User: The target is a eukaryotic Costars domain-containing protein: MTAMNGSEMKVSEHEKRVDEEVKQLLLDIRRIGNVPGSPQVKFGELFDDDNVQQFYEALVGTLKSAKRRGVIDFKGQMLLKGMHDSVIISITEQGQKV
The starting binder is a nanobody: EVQLVESGGGLVQPGGSLTLSCAASGFTFNILASAWYRQAPGKKRELVAGILSDGKIFYMDSVKGRFTISRDNAKNSVYLQMNSLRAEDTAVYYCARIVSDDDDDYDRLHWGQGTLVTVSS

Modelled complex:
Amino acid sequence: MTAMNGSEMKVSEHEKRVDEEVKQLLLDIRRIGNVPGSPQVKFGELFDDDNVQQFYEALVGTLKSAKRRGVIDFKGQMLLKGMHDSVIISITEQGQKV
Amino acid sequence: EVQLVESGGGLVQPGGSLTLSCAASGFTFNILASAWYRQAPGKKRELVAGILSDGKIFYMDSVKGRFTISRDNAKNSVYLQMNSLRAEDTAVYYCARIVSDDDDDYDRLHWGQGTLVTVSS
């Protein structure tokens, strides 16, 4: 009975949104990167896509979450548009199974 | 909630100087990066200068030697000193920050409202 409060509902809504964004992220990486045999994209190209800019509440947060989940990978701890545009974001073997 | 407030924009003659300031309020922990971007009419927003939490600094090539980014962590503020201003520096300048939320370890990019810099004779 102790797990039913507003804080848990708020966390659940955030987690559901991030889950949704991570699923879409895998599709967007493939769509925008369009690299035969290598599902990857440059961060700058991902960030600059009009649909990506409209969909993600916080793209860099979703990227960090996806990396923590093991479905994508990229070098470094954070991404800043303009500075890290050439960083490659790739879908991992685990991410390709989803 | 993090709010960023820019100030210091205005009209200046070529060769002049301005100092832009960006103060953050609300959530002040776990700042990963602070940066200045600019957007001229009809152009994409571009990174002008950035400073990472570890102190690494970036400048776009056209401003190197003329602009200096700095921060004051005690005041939760970041600055852009702009010297030797040129007509092509005319733009709306935006402060940006990447912060990490301790609760979910989730990075968020926050933008200020923008401050106009006009360089005209």
């Amino acid at each position: 009975m102790t797990a039913m409060n507003g804080s848990e509902m708020k966390v659940s809504e955030h987690e559901k949104r991030v889950d949704e964004e991570v699923k879409q992220l895998l599709l967007d990486i493939r769509r925008i990167g369009n690299v035969p045999g290598s599902p990857q994209v440059k961060f700058g190209e991902l960030f600059d896509d009009d649909n990506v800019q409209q969909f993600y509440e916080a793209l860099v947060g979703t990227l960090k979450s996806a990396k923590r989940r093991g479905v994508i990978d990229f070098k470094g701890q954070m991404l800043l548009k303009g500075m890290h545009d050439s960083v490659i974001i790739s879908i991992t073997e685990q991410g390709q199974k989803v | 909630e993090v709010q960023l407030v820019e100030s210091g924009g205005g009209l200046v003659q070529p060769g002049g100087s301005l100092t832009l300031s960006c103060a953050a309020s609300g959530f002040t922990f776990n700042i990963l990066a602070s940066a200045w971007y600019r957007q001229a009419p009809g152009k994409k927003r571009e990174l002008v200068a950035g400073i990472l939490s570890d102190g690494k600094i970036f400048y776009m090539d056209s401003v190197k030697g003329r602009f200096t980014i700095s921060r004051d962590n005690a005041k939760n503020s970041v600055y852009l000193q702009m010297n030797s201003l040129r007509a092509e520096d005319t733009a709306v300048y935006y402060c940006a920050r990447i912060v990490s939320d301790d609760d979910d370890d989730y990075d968020r990019l926050h933008w200020g409202q923008g401050t106009l810099v006009t360089v005209s004779s």
Where do they meet?

Model: With each chain numbered sequentially, not by an antibody scheme, the binder's CDR3 loop lies against target helices bearing His14, Val18, Phe47, Gly61, Lys64 and Arg68. All three CDRs and part of the framework also meet a target loop running from Gln77 to Met83. These structures and every binding outcome are computed, not measured, and may be mistaken.

User: What happens with phenylalanine in place of the binder's Leu109?

Model: Leu109, in CDR3, rests against target Phe47. The mutant is strongly disfavored by the calculation relative to the starting design. It has no reliable pose, so its contacts are unknown, but the larger, rigid ring may not fit beside Phe47.

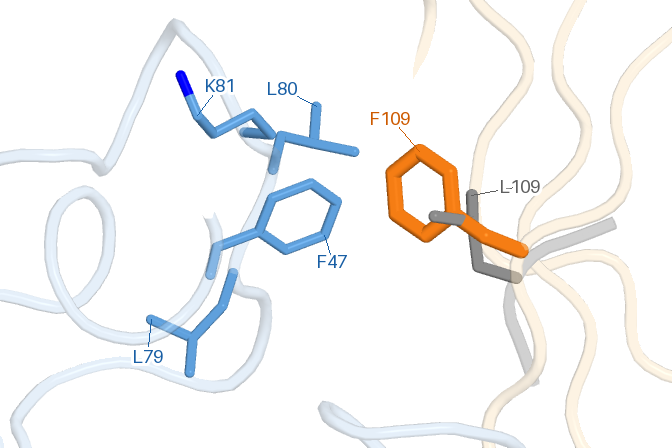
Phenylalanine (orange) in place of Leu109 (gray), with target Phe47, Leu79, Leu80 and Lys81 in blue. The close-ups each come from a single predicted structure, whose polar contacts are dashed; the text follows the consensus of the predictions, so the two can differ.

User: What about phenylalanine in place of Leu52, glutamate in place of Tyr106 and threonine in place of Arg108?

Model: Leu52, in CDR2, touches target Met83. In CDR3, Tyr106 nestles among target His14, Val18, Ala58 and Gly61, hydrogen bonding to Thr62 and the Ala58 backbone, while Arg108 grazes His14 and Ala58. This mutant is expected to be a far weaker binder. No dependable complex emerges. A charge in the tyrosine's niche could be costly, but the edits cannot be separated.

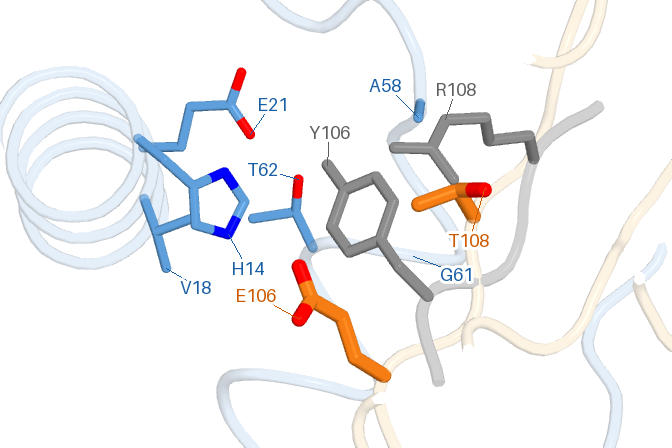
Glutamate in place of Tyr106 and threonine in place of Arg108, with target His14, Val18 and Ala58.

User: And tyrosine in place of Ile98, glycine in place of Asp104 and methionine in place of Asp107?

Model: All are in CDR3. Ile98 lies on target Met78 and Leu80, and Asp104 touches and hydrogen bonds to target His14. Asp107 forms a salt bridge with target Lys64 and a backbone hydrogen bond with Gly61. The combination is predicted to destabilize the complex greatly. Its pose is uncertain, and either crowding or lost charge pairing might contribute.

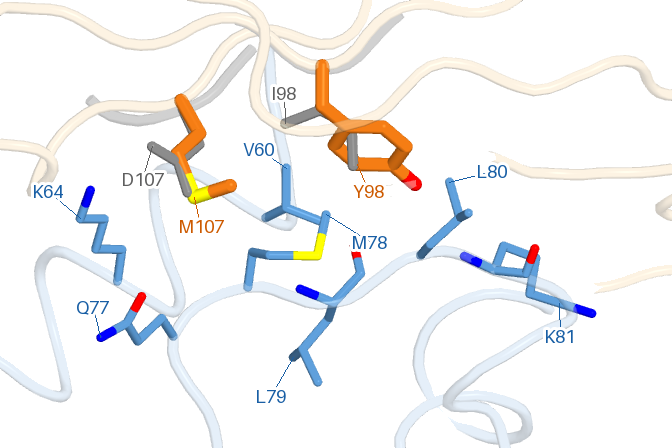
Methionine in place of Asp107 and tyrosine in place of Ile98, overlaid on the earlier pose with target Lys64, Met78 and Leu80.

User: What does arginine in place of Ile98 do?

Model: It replaces the isoleucine lying on target Met78 and Leu80, and the calculation heavily disfavors it. The binder cannot be placed with confidence. A long, charged side chain probably suits this greasy patch poorly.

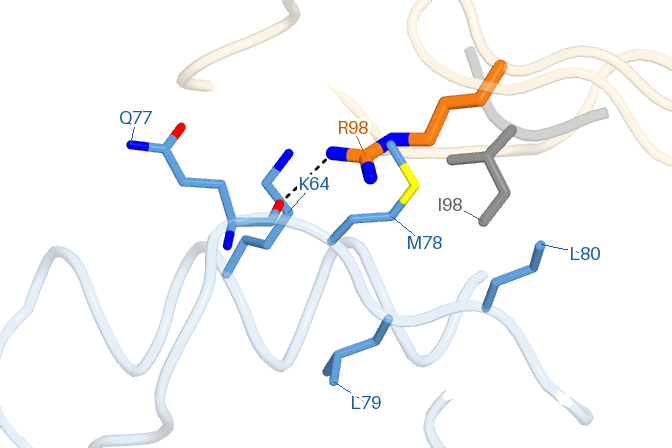
Arginine in place of Ile98, with target Lys64, Met78 and Leu80.

User: How about lysine in place of Ala35?

Model: Ala35, in CDR1, just brushes target Leu80. Much weaker binding is expected. There is no trustworthy structure, though lysine plausibly brings too much bulk and charge into a tight, nonpolar space.

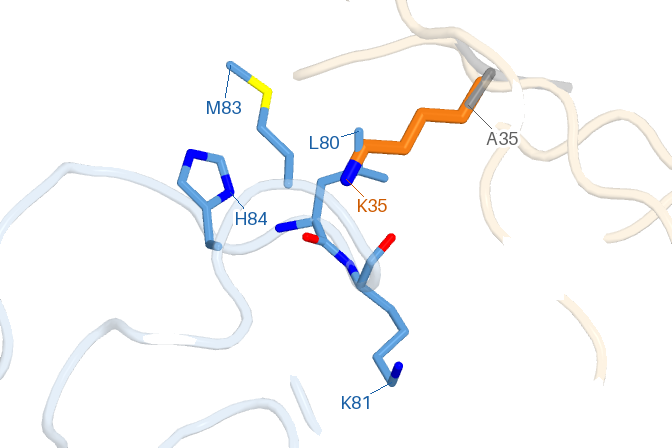
Lysine in place of Ala35, overlaid on the earlier pose with target Leu80, Lys81 and Met83.

User: And lysine in place of Leu52?

Model: Leu52 leans on target Met83. This edit is predicted to destabilize the complex severely, leaving the pose unresolved. The methionine presumably prefers a hydrophobic neighbor to a charged one.

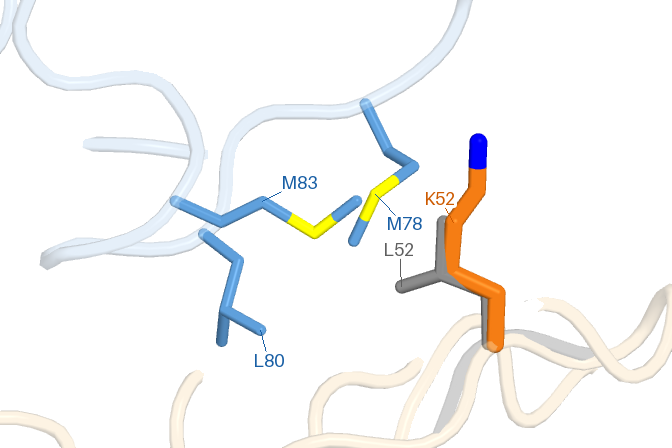
Lysine in place of Leu52, overlaid on the earlier pose with target Met78, Leu80 and Met83.

User: What comes of asparagine in place of Asp107?

Model: Asp107 lies against target Lys64 and pairs with its charge. The mutant is strongly disfavored by the calculation and lacks a convincing pose. Asparagine is similar in shape but neutral, which suggests that the charge matters.

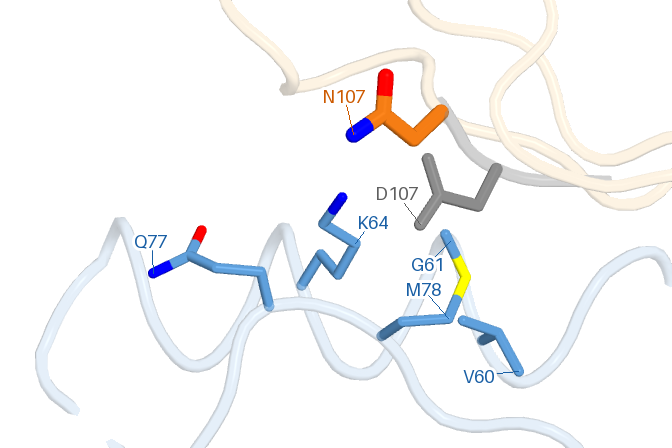
Asparagine in place of Asp107, with target Val60, Gly61 and Lys64.

User: And leucine in place of Asp107?

Model: This replaces the same partner of target Lys64, and the mutant is expected to be a far weaker binder. Its contacts cannot be assigned, but nonpolar bulk seems no substitute for the salt bridge.

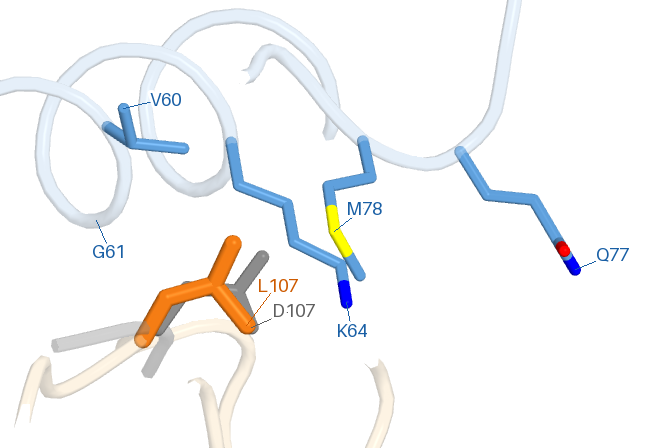
Leucine in place of Asp107, with target Val60, Gly61 and Lys64.

User: What about glycine in place of Asp107?

Model: Besides pairing with target Lys64, Asp107 bonds backbone to backbone with target Gly61. Glycine is predicted to destabilize the complex greatly, and no clear pose results. It could in principle keep that backbone bond, so the missing carboxylate is again the likely cause, perhaps with added flexibility.

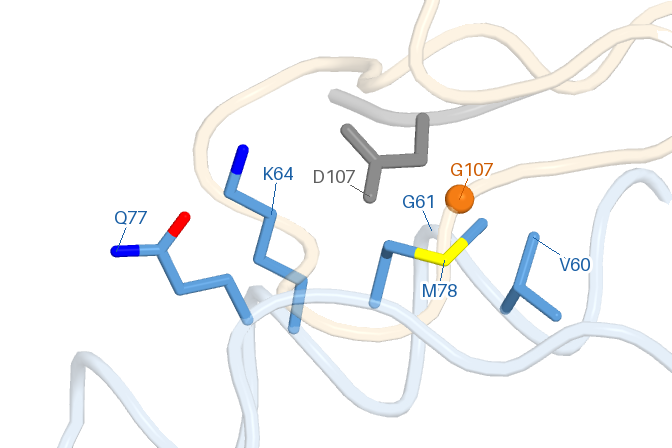
Glycine in place of Asp107, overlaid on the earlier pose with target Gly61 and Lys64.

User: How does histidine in place of Tyr106 fare?

Model: Tyr106 fills the niche formed by target His14, Val18, Ala58 and Gly61. The calculation disfavors histidine by a wide margin and gives no reliable arrangement. The smaller, more polar ring may neither fill that space nor reach the tyrosine's hydrogen bond partners.

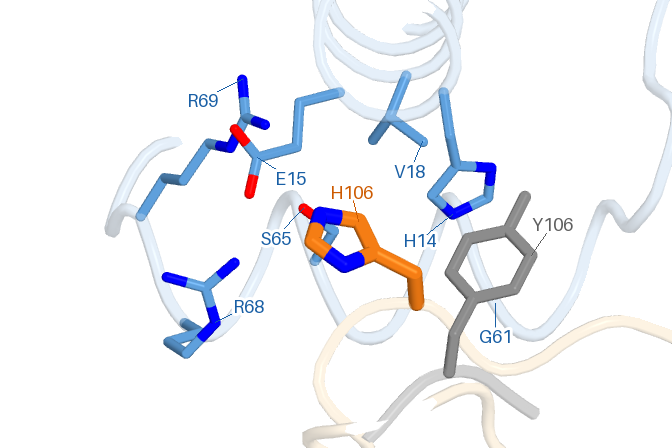
Histidine in place of Tyr106, with target His14, Val18 and Gly61.

User: What about tyrosine in place of Ile98, leucine in place of Tyr106 and serine in place of Arg108?

Model: Ile98 meets target Met78 and Leu80, Tyr106 occupies its niche, and Arg108 skims target His14 and Ala58. A much weaker binder is expected. The pose is doubtful, and although losing the ring at 106 is a plausible cause, no single edit can be blamed.

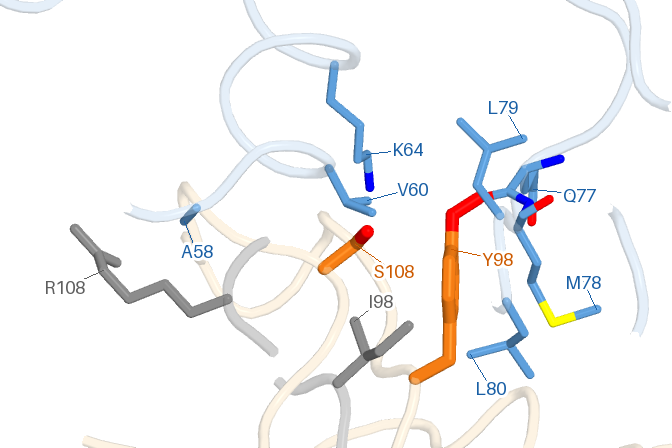
Tyrosine in place of Ile98 and serine in place of Arg108, with target Ala58, Met78 and Leu80.

User: And glycine in place of Asp104 by itself?

Model: Asp104 touches and hydrogen bonds to target His14. Predicted stability is essentially unchanged, so the starting design remains the running best. The glycine's backbone bonds to target Lys64. Binder Asp105 settles against target Arg68 but loses its salt bridge to Lys64, and Tyr106 loses its bond to target Thr62. Gains and losses appear to balance.

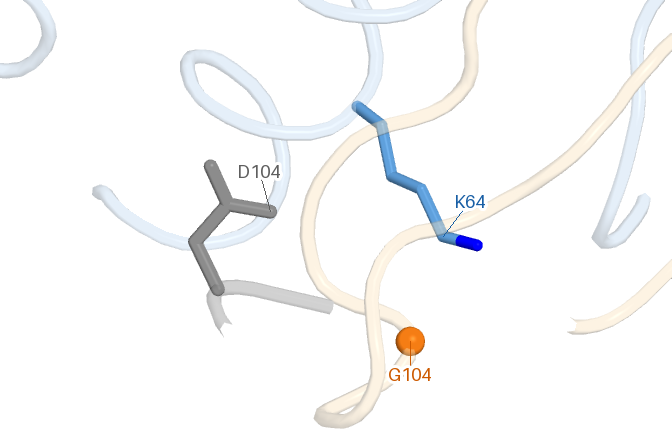
Glycine in place of Asp104 near target Lys64, with the old binder overlaid on the new pose.

User: How about lysine in place of Phe29, phenylalanine in place of Leu52 and methionine in place of Asp107?

Model: Phe29, in CDR1, makes no consistent contact with the target, while Leu52 touches target Met83 and Asp107 pairs with target Lys64. The calculation strongly disfavors this mutant and cannot settle on a pose. Losing the acid at 107 would fit the single edits there, though the other two edits may contribute.

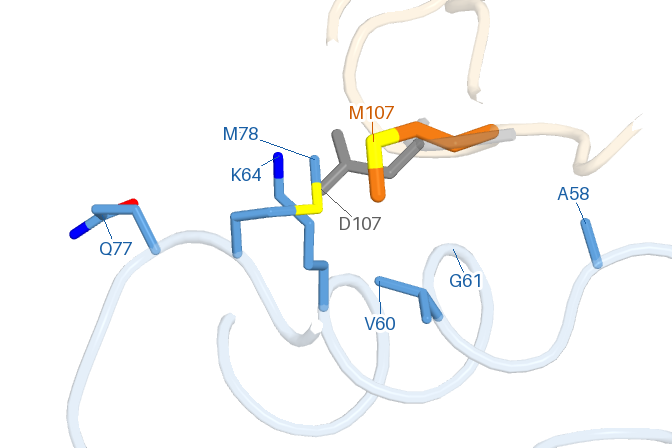
Methionine in place of Asp107, with target Val60, Gly61 and Lys64.

User: What does tyrosine in place of Asp102 do?

Model: Asp102, in CDR3, has no lasting contact with the target. The mutant is favored by the calculation and becomes the running best. Tyr102 lies against target His14, and binder Arg108 gains a salt bridge to target Glu57. The ring probably adds contact surface, and removing an acid may free the arginine to pair with the target.

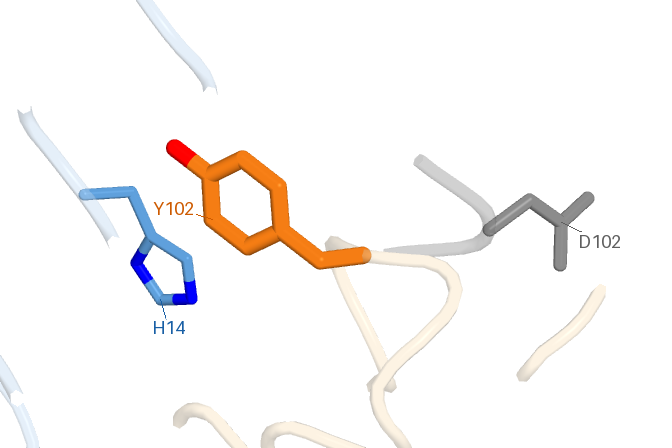
Tyrosine in place of Asp102 near target His14, with the old binder overlaid on the new pose.

User: Keeping Tyr102, what about phenylalanine in place of Leu52, alanine in place of Ser53 and leucine in place of Ile98?

Model: In the running best, Leu52 grazes target Met78, its CDR2 neighbor Ser53 has no regular target partner, and Ile98 rests on target Leu80. Together the edits are predicted to stabilize the complex, and all three carry forward. Phe52 spans target Met78 and Met83, Leu98 meets both Met78 and Leu80, and Ala53 still lacks a partner. Fuller coverage of this hydrophobic patch is the likely reason, though no one edit can take the credit.

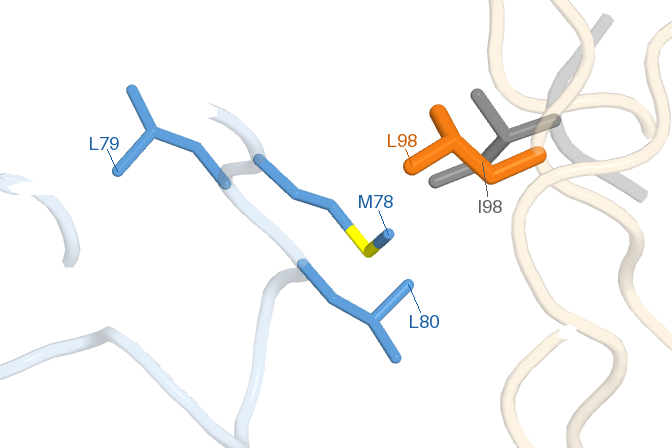
Leucine in place of Ile98, with target Met78, Leu79 and Leu80.

User: And valine in place of Ala33?

Model: Ala33, in CDR1, lightly contacts target Leu80. The mutant is expected to be a stronger binder and takes over as the running best. Val33 sits against both target Met78 and Leu80, so its two extra methyl groups probably fill space that alanine leaves empty.

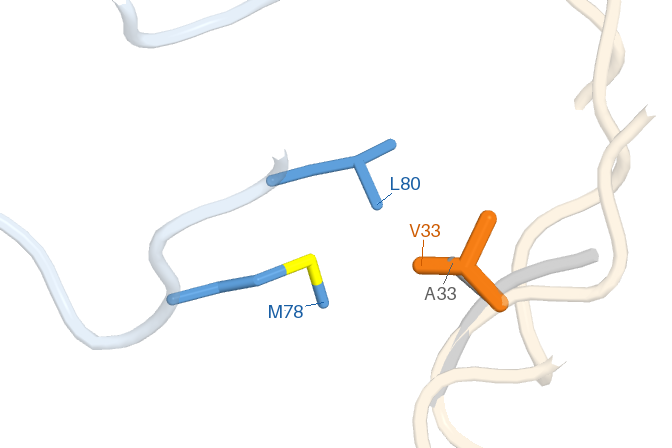
Valine in place of Ala33, with target Met78 and Leu80.

User: What comes of serine in place of Tyr106?

Model: Tyr106 still lies among target His14, Val18, Ala58 and Gly61 and bonds to the Ala58 backbone. Serine is heavily disfavored by the calculation. It only skims Gly61, and neighboring binder residues lose contacts too: Asp104 its backbone bond to target Arg68, Asp105 its salt bridge to target Lys64, and Asp107 its backbone bond to target Gly61. The tyrosine seems both to fill the niche and to hold the loop in position.

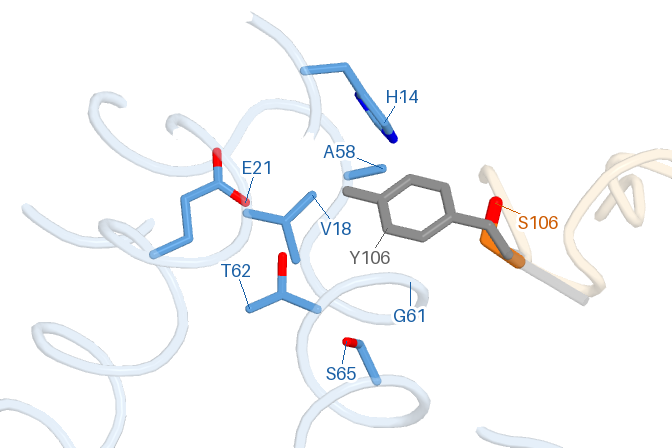
Serine in place of Tyr106, with target His14, Val18, Ala58 and Gly61.

User: And phenylalanine in place of Leu98, glutamate in place of Asp105 and glutamate in place of Asp107?

Model: Leu98 covers target Met78 and Leu80. Both CDR3 aspartates pair with target Lys64, and Asp107 also touches target Val60 and bonds to Gly61. The mutant is expected to be a weaker binder, so the running best stands. Phe98 adds contact with Val60, while Glu107 loses that contact but keeps its salt bridge and backbone bond. Glu105 gives up Lys64 and merely brushes target Arg68. That lost pairing may be the cost, but these edits are not tested apart.

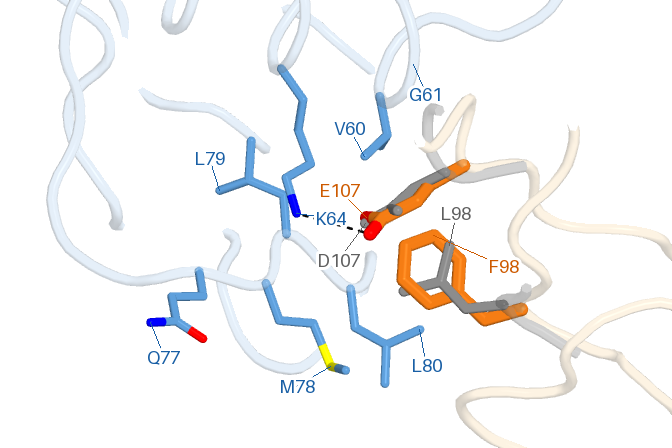
Glutamate in place of Asp107 and phenylalanine in place of Leu98, with target Val60, Lys64, Met78 and Leu80.

User: Which design is best overall?

Model: It carries Val33, Phe52, Ala53, Leu98 and Tyr102, has a confidently modelled interface, and is expected to be a far stronger binder than the start: EVQLVESGGGLVQPGGSLTLSCAASGFTFNILVSAWYRQAPGKKRELVAGIFADGKIFYMDSVKGRFTISRDNAKNSVYLQMNSLRAEDTAVYYCARLVSDYDDDYDRLHWGQGTLVTVSS

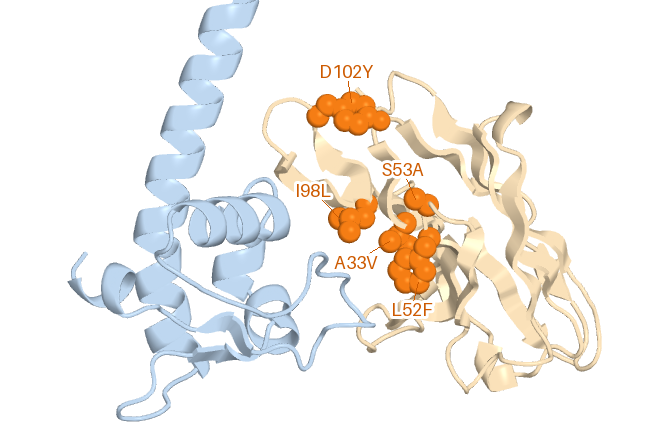
The whole final complex, with the target pale blue, the binder pale orange and side chains that differ from the start as orange spheres.

User: What does this target want from a binder?

Model: The predictions favor a CDR3 anchored by tyrosine at 106, in the niche of target His14, Val18, Ala58 and Gly61, and by an acid at 107 facing target Lys64. Around these, the best design has Asp105 also pairing with Lys64, Arg108 with target Glu57, and Leu109 against target Phe47. Tyrosine is favored over aspartate at 102, although its contact with His14 does not persist in the final model.

Over target Met78, Leu80 and Met83, the predictions favor well-fitted hydrophobic side chains: valine at 33 and, tested together, phenylalanine at 52 and leucine at 98. Binder Tyr37, Leu47 and Phe58 meet the same loop. The calculation argues against positive charges at 35, 52 or 98, smaller residues at 106, neutral ones at 107, and phenylalanine at 109.